Client: This site mixes greasy side chains with polar strand residues and several positive charges. How does a small helical binder cover the first while satisfying the rest? The target is the F0F1-type ATP synthase delta subunit from Candidatus Curtissbacteria.

Target sequence: MNSKKQQQKIAKFLFKKSLDQEGTVNAKNVQKVLKEIVARKPPQLLHILKIYKKITETALAKEQIIIESAQKTANFKKLEAKLQERTGAKRIIFKINPSIVLGTKITHGDRIWDNTLEGKLKRLTIND

Starting minibinder: PSAATLEAVLEILRFSYRNLQAFIREAERRGASPEIIRQAREAAESALELMRESRRELRRERAQ

Predicted structure:
Amino acid sequence: MNSKKQQQKIAKFLFKKSLDQEGTVNAKNVQKVLKEIVARKPPQLLHILKIYKKITETALAKEQIIIESAQKTANFKKLEAKLQERTGAKRIIFKINPSIVLGTKITHGDRIWDNTLEGKLKRLTIND
Amino acid sequence: PSAATLEAVLEILRFSYRNLQAFIREAERRGASPEIIRQAREAAESALELMRESRRELRRERAQ
Repeated sequence: MNSKKQQQKIAKFLFKKSLDQEGTVNAKNVQKVLKEIVARKPPQLLHILKIYKKITETALAKEQIIIESAQKTANFKKLEAKLQERTGAKRIIFKINPSIVLGTKITHGDRIWDNTLEGKLKRLTIND
Repeated sequence: PSAATLEAVLEILRFSYRNLQAFIREAERRGASPEIIRQAREAAESALELMRESRRELRRERAQ
């Protein structure tokens, strides 16, 4: 049986193998890594995969900026190009969120900037 | 967050603020309900607050 430290070590190794030459998470490498580890059937595979998933999702979240609003504006492509040029962000993802009436929510990694009314009210109620 | 991330956030917040101000002007001209106008003003003020906070954070990042 693998210890928790050993499970983390294996998961980090799988994560490193999932990166391309630039250090970015690569979808084809992730598929290859998953096929190989499932075929080897190591002890506590599900625990190892849970740790690997968390590490990989954290890395993916830091590679992108997510922008959510009620409607896609006509100038959004120009904003996207400007942001990619200035920041070097790998991906800028625009999502239409029907729960938003007015305002914008920006997510990068574990950080959120939210000027929506719904977000402001939610933060007030959560801080009981 | 990096200086580059904070600069991106500020640009997006400025864009959101300008859109909200344009919305408020049009809503006032068309006689929209006071509640809708109030909600838009609150969102615009929240954008300004986030921009001030992000600018302070950006200055701290650049001072390192």

Consultant: The binder's first helix lies against target I67, L79, L83 and I106, while its second crosses target W113 and N115. Every structure and outcome here reflects a computed picture of the interface, with nothing measured at the bench.

Client: Taking the start as the current lead, what about A8→H/F15→L/Q39→R/E57→S?

Consultant: Binder A8 grazes target I65, L83 and T87; F15 covers target T73, N75, F76 and L79; Q39 meets target L117; and E57 pairs with target R111. The set is predicted to be very harmful, leaving no reliable placement. Crowding at position 8 or the lost charge pair could be responsible.

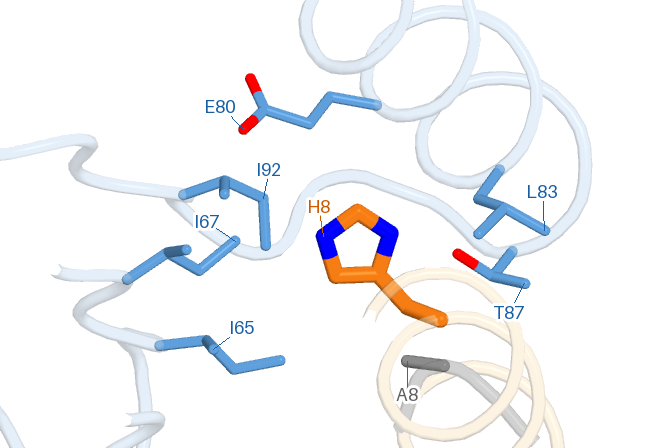
A8→H near target I65, L83 and T87, with the old side chain gray, the new one orange and target residues blue. Only one of the repeated predictions is pictured each time, with dashes for its possible hydrogen bonds; the description keeps to bonds found in a majority of the models.

Client: And I12→M?

Consultant: Binder I12 nestles among target I67, L83 and I106. Methionine is predicted to be severely damaging, and no dependable complex emerges. Both residues are hydrophobic, so this patch may prefer a compact, branched shape.

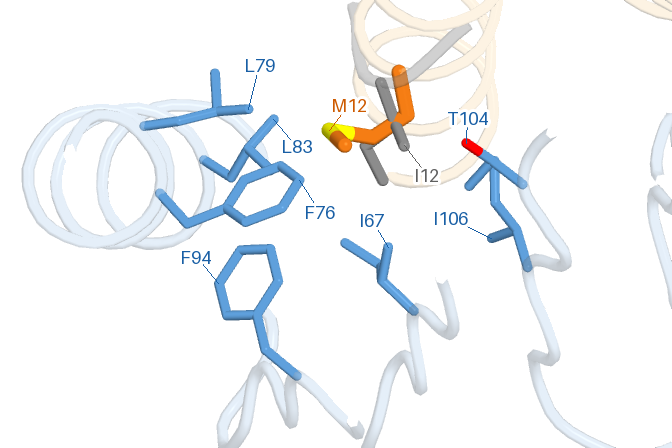
I12→M among target I67, L83 and I106.

Client: What does F15→L do alone?

Consultant: It replaces the ring lying on target T73, N75, F76 and L79, and is predicted to be harmless, without gain. Leucine keeps all but T73, suggesting aromaticity is dispensable. The current lead stays.

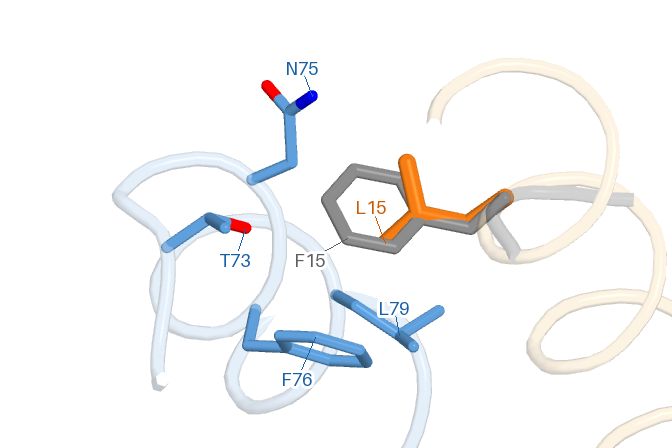
F15→L beside target T73, N75, F76 and L79.

Client: How about F15→R/A43→T/S46→L/L50→Y?

Consultant: Besides that ring, this alters binder A43, S46 and L50, all around target N115, with L50 also on target W113 and D114. The variant is predicted to be very damaging. It has no trustworthy pose, though added bulk along the target strand is a plausible cause.

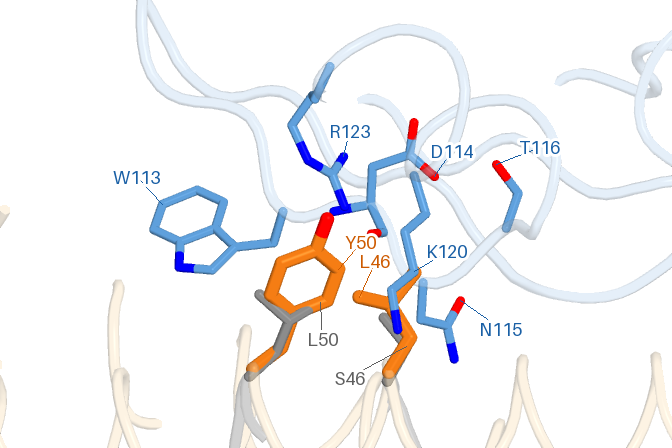
L50→Y and S46→L, overlaid on the earlier pose, near target W113, D114 and N115.

Client: And Q39→K?

Consultant: Binder Q39 rests against target L117. Lysine is predicted to be tolerated, leaving the current lead in place. It keeps that contact, and binder A43 and E11 add packing on target L117 and R86 respectively, apparently to little effect.

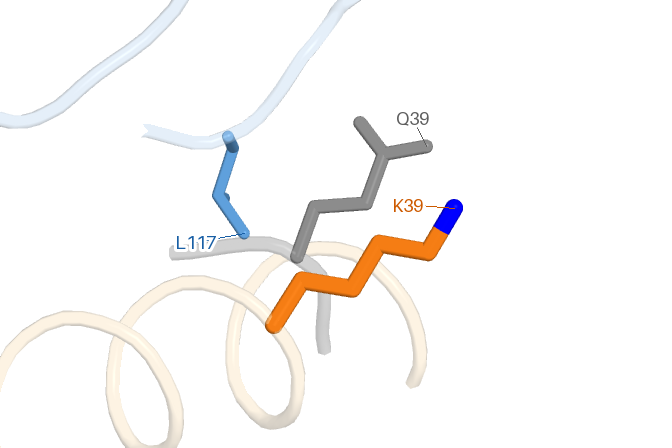
Q39→K beside target L117.

Client: What happens with A47→L?

Consultant: Binder A47 sits against target N115. Enlarging it is predicted to be highly harmful, with no convincing docked arrangement. There is probably too little room between helix and strand.

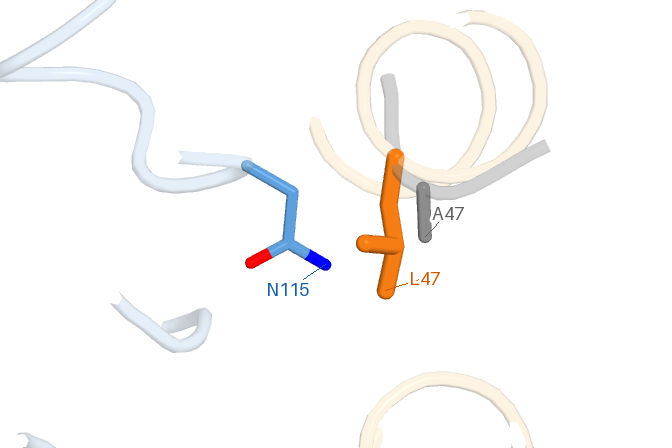
A47→L, overlaid on the earlier pose, beside target N115.

Client: How does A4→R/S16→D/L20→D/E28→R fare?

Consultant: Binder A4 skims target T87, S16 hydrogen-bonds to target T104 and N115, L20 covers target L102, and E28 has no lasting partner. Together the changes are predicted to be severely damaging, and placement becomes uncertain. A charge beside greasy target L102 might contribute, but nothing is isolated.

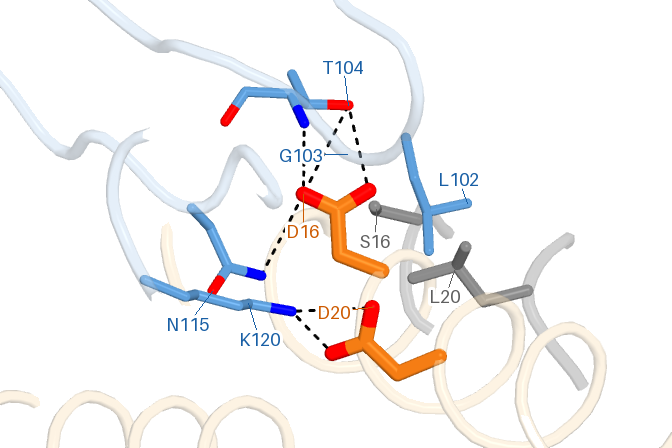
S16→D and L20→D near target L102, T104 and N115.

Client: And A4→M/L20→Y/E42→D/E57→P?

Consultant: Binder A4 and E42 lightly touch target T87 and L117 respectively, L20 meets target L102, and E57 bridges to target R111. This is predicted to be very harmful, yielding no credible pose. Proline removes the charge and may distort the helix, though the other changes could matter too.

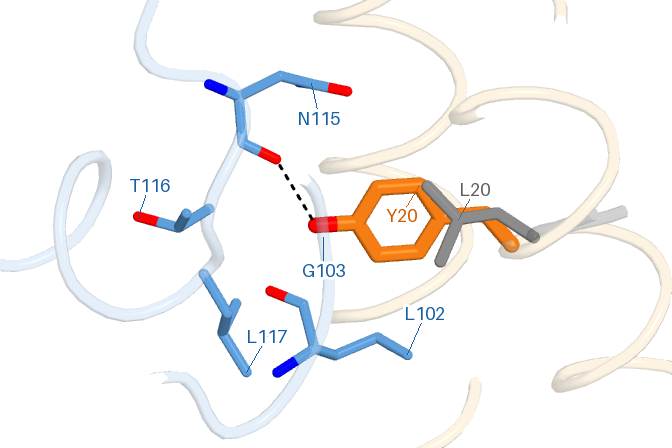
L20→Y near target L102, G103 and L117.

Client: What of A4→L/T5→S/I36→V/L50→D?

Consultant: Binder A4 and I36 brush target T87 and L102 respectively, T5 meets target H108, and L50 spans target W113 to N115. The combination is predicted to be strongly damaging, with the interface unresolved. One suspect is aspartate, which is costly to bury beside a tryptophan and another acid.

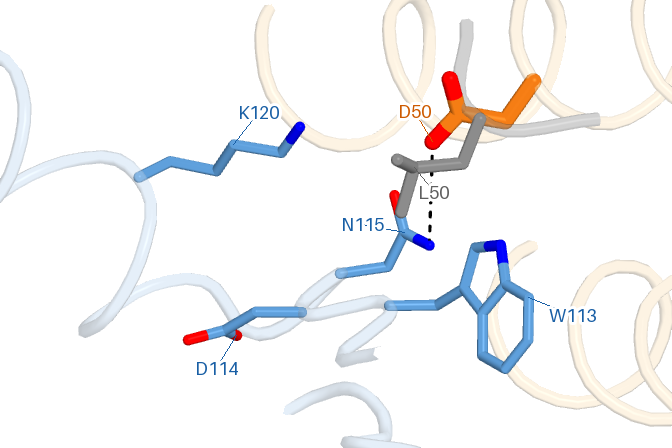
L50→D near target W113, D114 and N115.

Client: And A4→Q/L13→W/A40→I/E42→L?

Consultant: Binder L13 presses on target I106, while A4, A40 and E42 just reach target T87, L102 and L117 respectively. These changes are predicted to be very harmful. No pose is reliable, so tryptophan overfilling its space is only a guess.

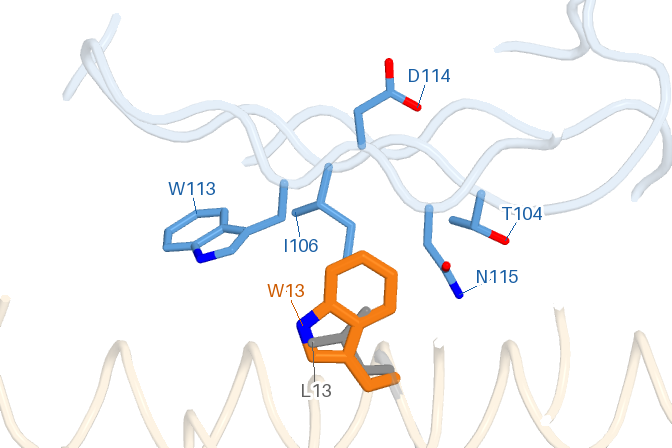
L13→W near target T104, I106 and W113.

Client: How about A4→S/E11→W/A40→M/E42→F?

Consultant: The same light contacts change, along with binder E11, which pairs with target K82 and R86 and leans on L83. The variant is predicted to be severely harmful and finds no settled position. Lost salt bridges or added bulk could explain it.

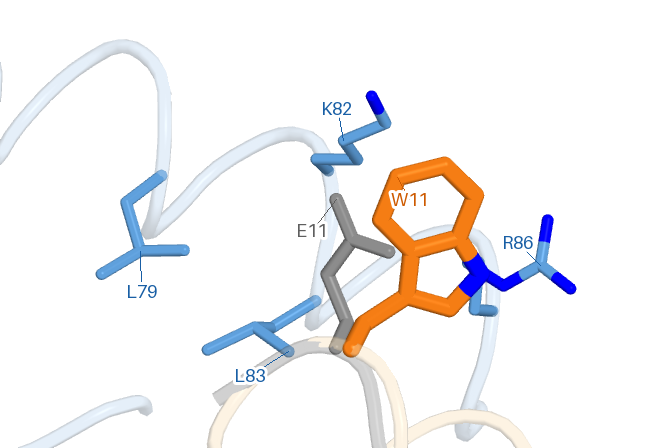
E11→W near target K82, L83 and R86.

Client: What does P1→W do?

Consultant: Binder P1, just ahead of the first helix, touches target R111 and W113. Tryptophan is predicted to be highly damaging. No dependable contacts remain to explain why.

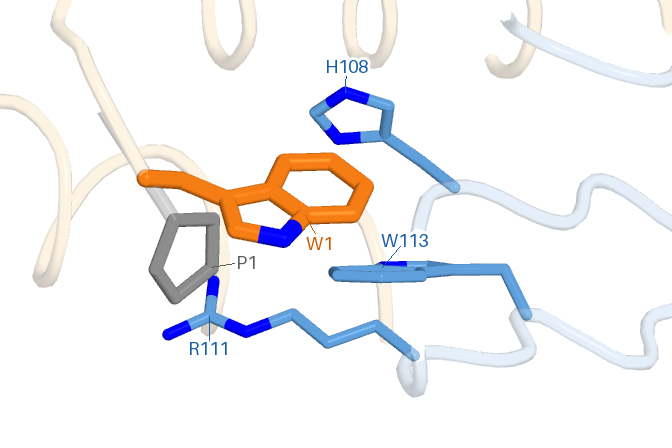
P1→W near target H108, R111 and W113.

Client: And S16→G?

Consultant: Binder S16 hydrogen-bonds to target T104 and N115. Removing its side chain is predicted to be very harmful, leaving the docking uncertain. Glycine presumably forfeits those bonds and loosens the helix.

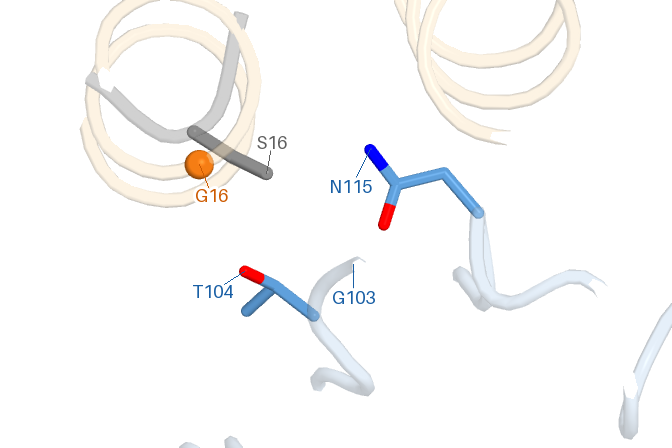
S16→G, overlaid on the earlier pose, near target G103, T104 and N115.

Client: What about E11→R/S16→D/F23→W/E42→N?

Consultant: Binder E11 pairs with target K82 and R86, S16 bonds to target T104 and N115, F23 meets target L102, and E42 grazes target L117. The set is predicted to be severely damaging, without a clear pose. Arginine facing positive charges suggests repulsion, although blame cannot be assigned.

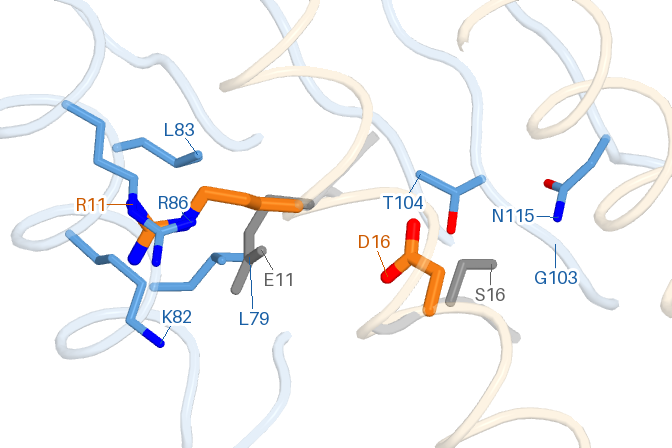
S16→D and E11→R, overlaid on the earlier pose, near target K82, R86, T104 and N115.

Client: And A43→L?

Consultant: Binder A43 scarcely reaches target N115. Leucine is predicted to be advantageous, and this variant becomes the current lead. L43 contacts target L102, N115, T116 and L117, with a backbone hydrogen bond to N115, so it probably fills vacant space. Binder E42 gains a salt bridge to target K120, and binder S46 trades packing for a hydrogen bond with target N115. Binder S16 loses its bond to target N115, and P1 leaves target R111.

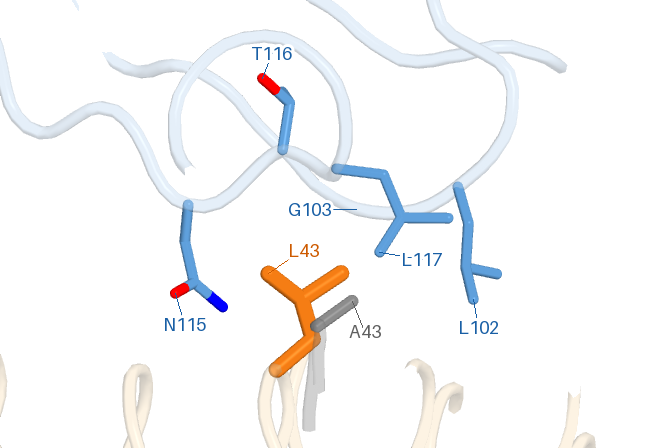
A43→L among target L102, N115, T116 and L117.

Client: With L43 carried forward, how does I12→V/F15→H/L20→A/S46→N fare?

Consultant: Binder I12 touches target I67, L83 and I106; F15 now meets target N75 and L79; L20 covers target L102; and S46 bonds to target N115. The set is predicted to be tolerated, no better than the current lead, and is not kept. V12 and H15 retain their patches, and N46 bonds to target N115 and the D114 backbone. A20 loses contact, and the binder's E42 salt bridge and L43 backbone bond disappear. Gains and losses may cancel.

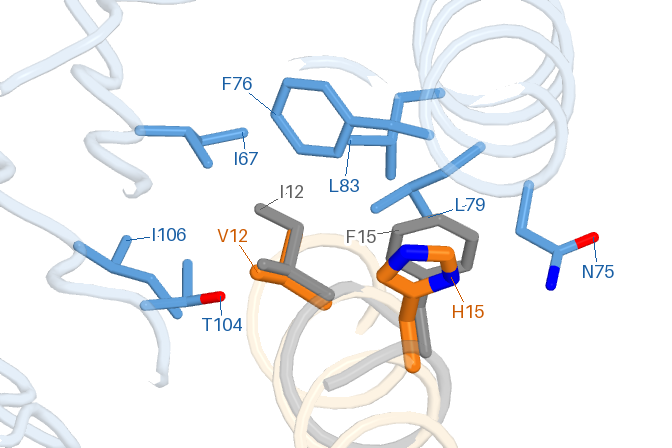
I12→V and F15→H near target I67, F76, L79 and I106.

Client: And S46→N alone?

Consultant: Binder S46 hydrogen-bonds to target N115. Asparagine is predicted to be harmless, with the current lead unchanged. It bonds to the same partner, so either small polar residue seems to serve.

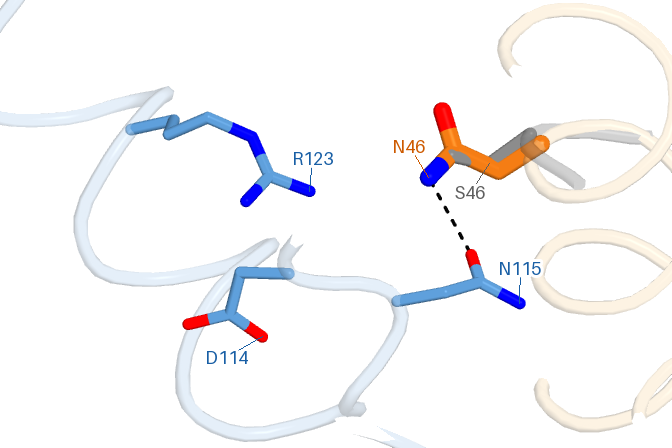
S46→N near target D114, N115 and R123.

Client: What about A4→E?

Consultant: Binder A4 only skims target T87. Glutamate is predicted to be harmful and is dropped. It lies against T87 without forming a salt bridge, perhaps leaving its charge partly shielded from water and uncompensated.

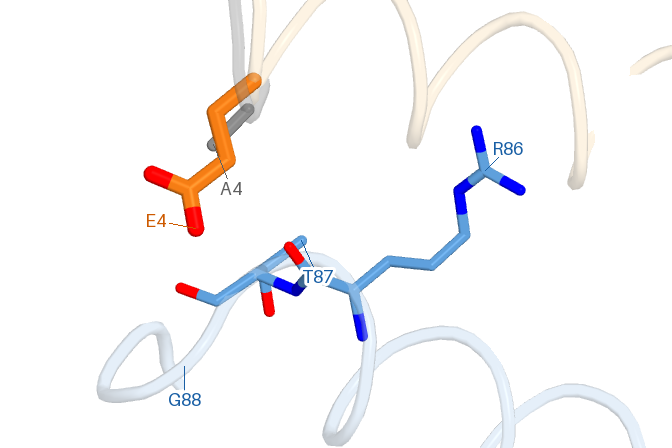
A4→E near target R86, T87 and G88.

Client: And A4→E/A8→T/S16→D/S46→N?

Consultant: Binder A4 grazes target T87, A8 brushes target I65, L83 and T87, and S16 and S46 bond to target T104 and N115 respectively. This combination is predicted to be helpful and becomes the current lead. E4 now pairs with target R91. T8 fits against target I65 and L83 while hydrogen-bonding to R86. D16 bonds to target T104, including its backbone, and to N115, which binder N46 also engages. The binder's E42 salt bridge is lost. The changes may support one another, since E4 alone hurts and N46 alone is neutral, but none can take sole credit.

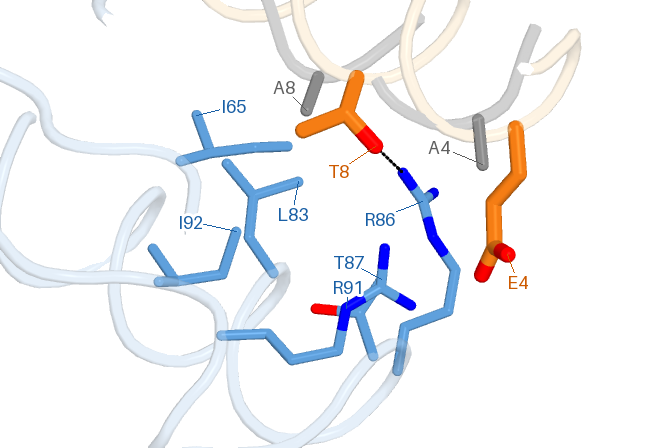
A8→T and A4→E near target I65, L83, R86 and R91.

Client: Which design is best overall?

Consultant: The one carrying A4→E/A8→T/S16→D/A43→L/S46→N. It is predicted to be far better than the start, with a confidently modelled interface.

Its sequence: PSAETLETVLEILRFDYRNLQAFIREAERRGASPEIIRQARELAENALELMRESRRELRRERAQ

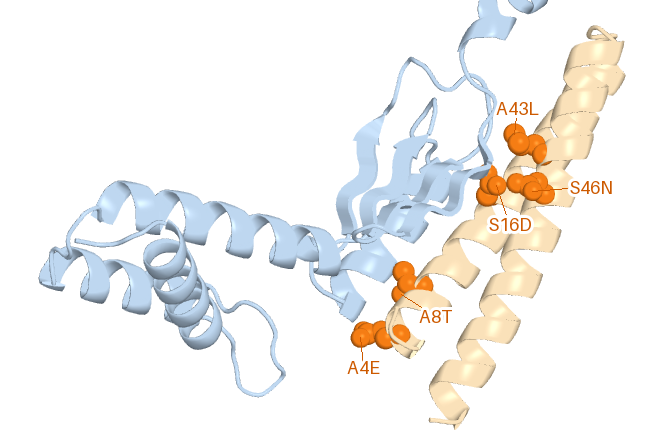
The whole final complex, with the target pale blue, the binder pale orange and side chains that differ from the start as orange spheres.

Client: So what does this target want from a binder?

Consultant: The predictions favor a hydrophobic core of binder V9, I12 and L13 over target I106 and its neighbors, with a compact, branched residue at 12. They also favor leucine at 43, reaching target L102 and N115, the only change helpful by itself.

Around that core, they favor polar groups with partners. Binder E11 faces target K82 and R86, E57 faces target R111, serine or aspartate at 16 bonds to target T104, and serine or asparagine at 46 bonds to target N115. Binder E4, T8 and D16 are supported only as a group, alongside N46. Positions 15 and 39 allow some freedom.

The clearest things to avoid in the binder are tryptophan at 1, methionine at 12, glycine at 16, leucine at 47 and an unpaired glutamate at 4. Mixed variants also caution, less directly, against replacing E11, L50 or E57. The same alanine-to-leucine change is favored at 43 and strongly disfavored one helical turn away at 47, so extra bulk seems to belong only where the target leaves room.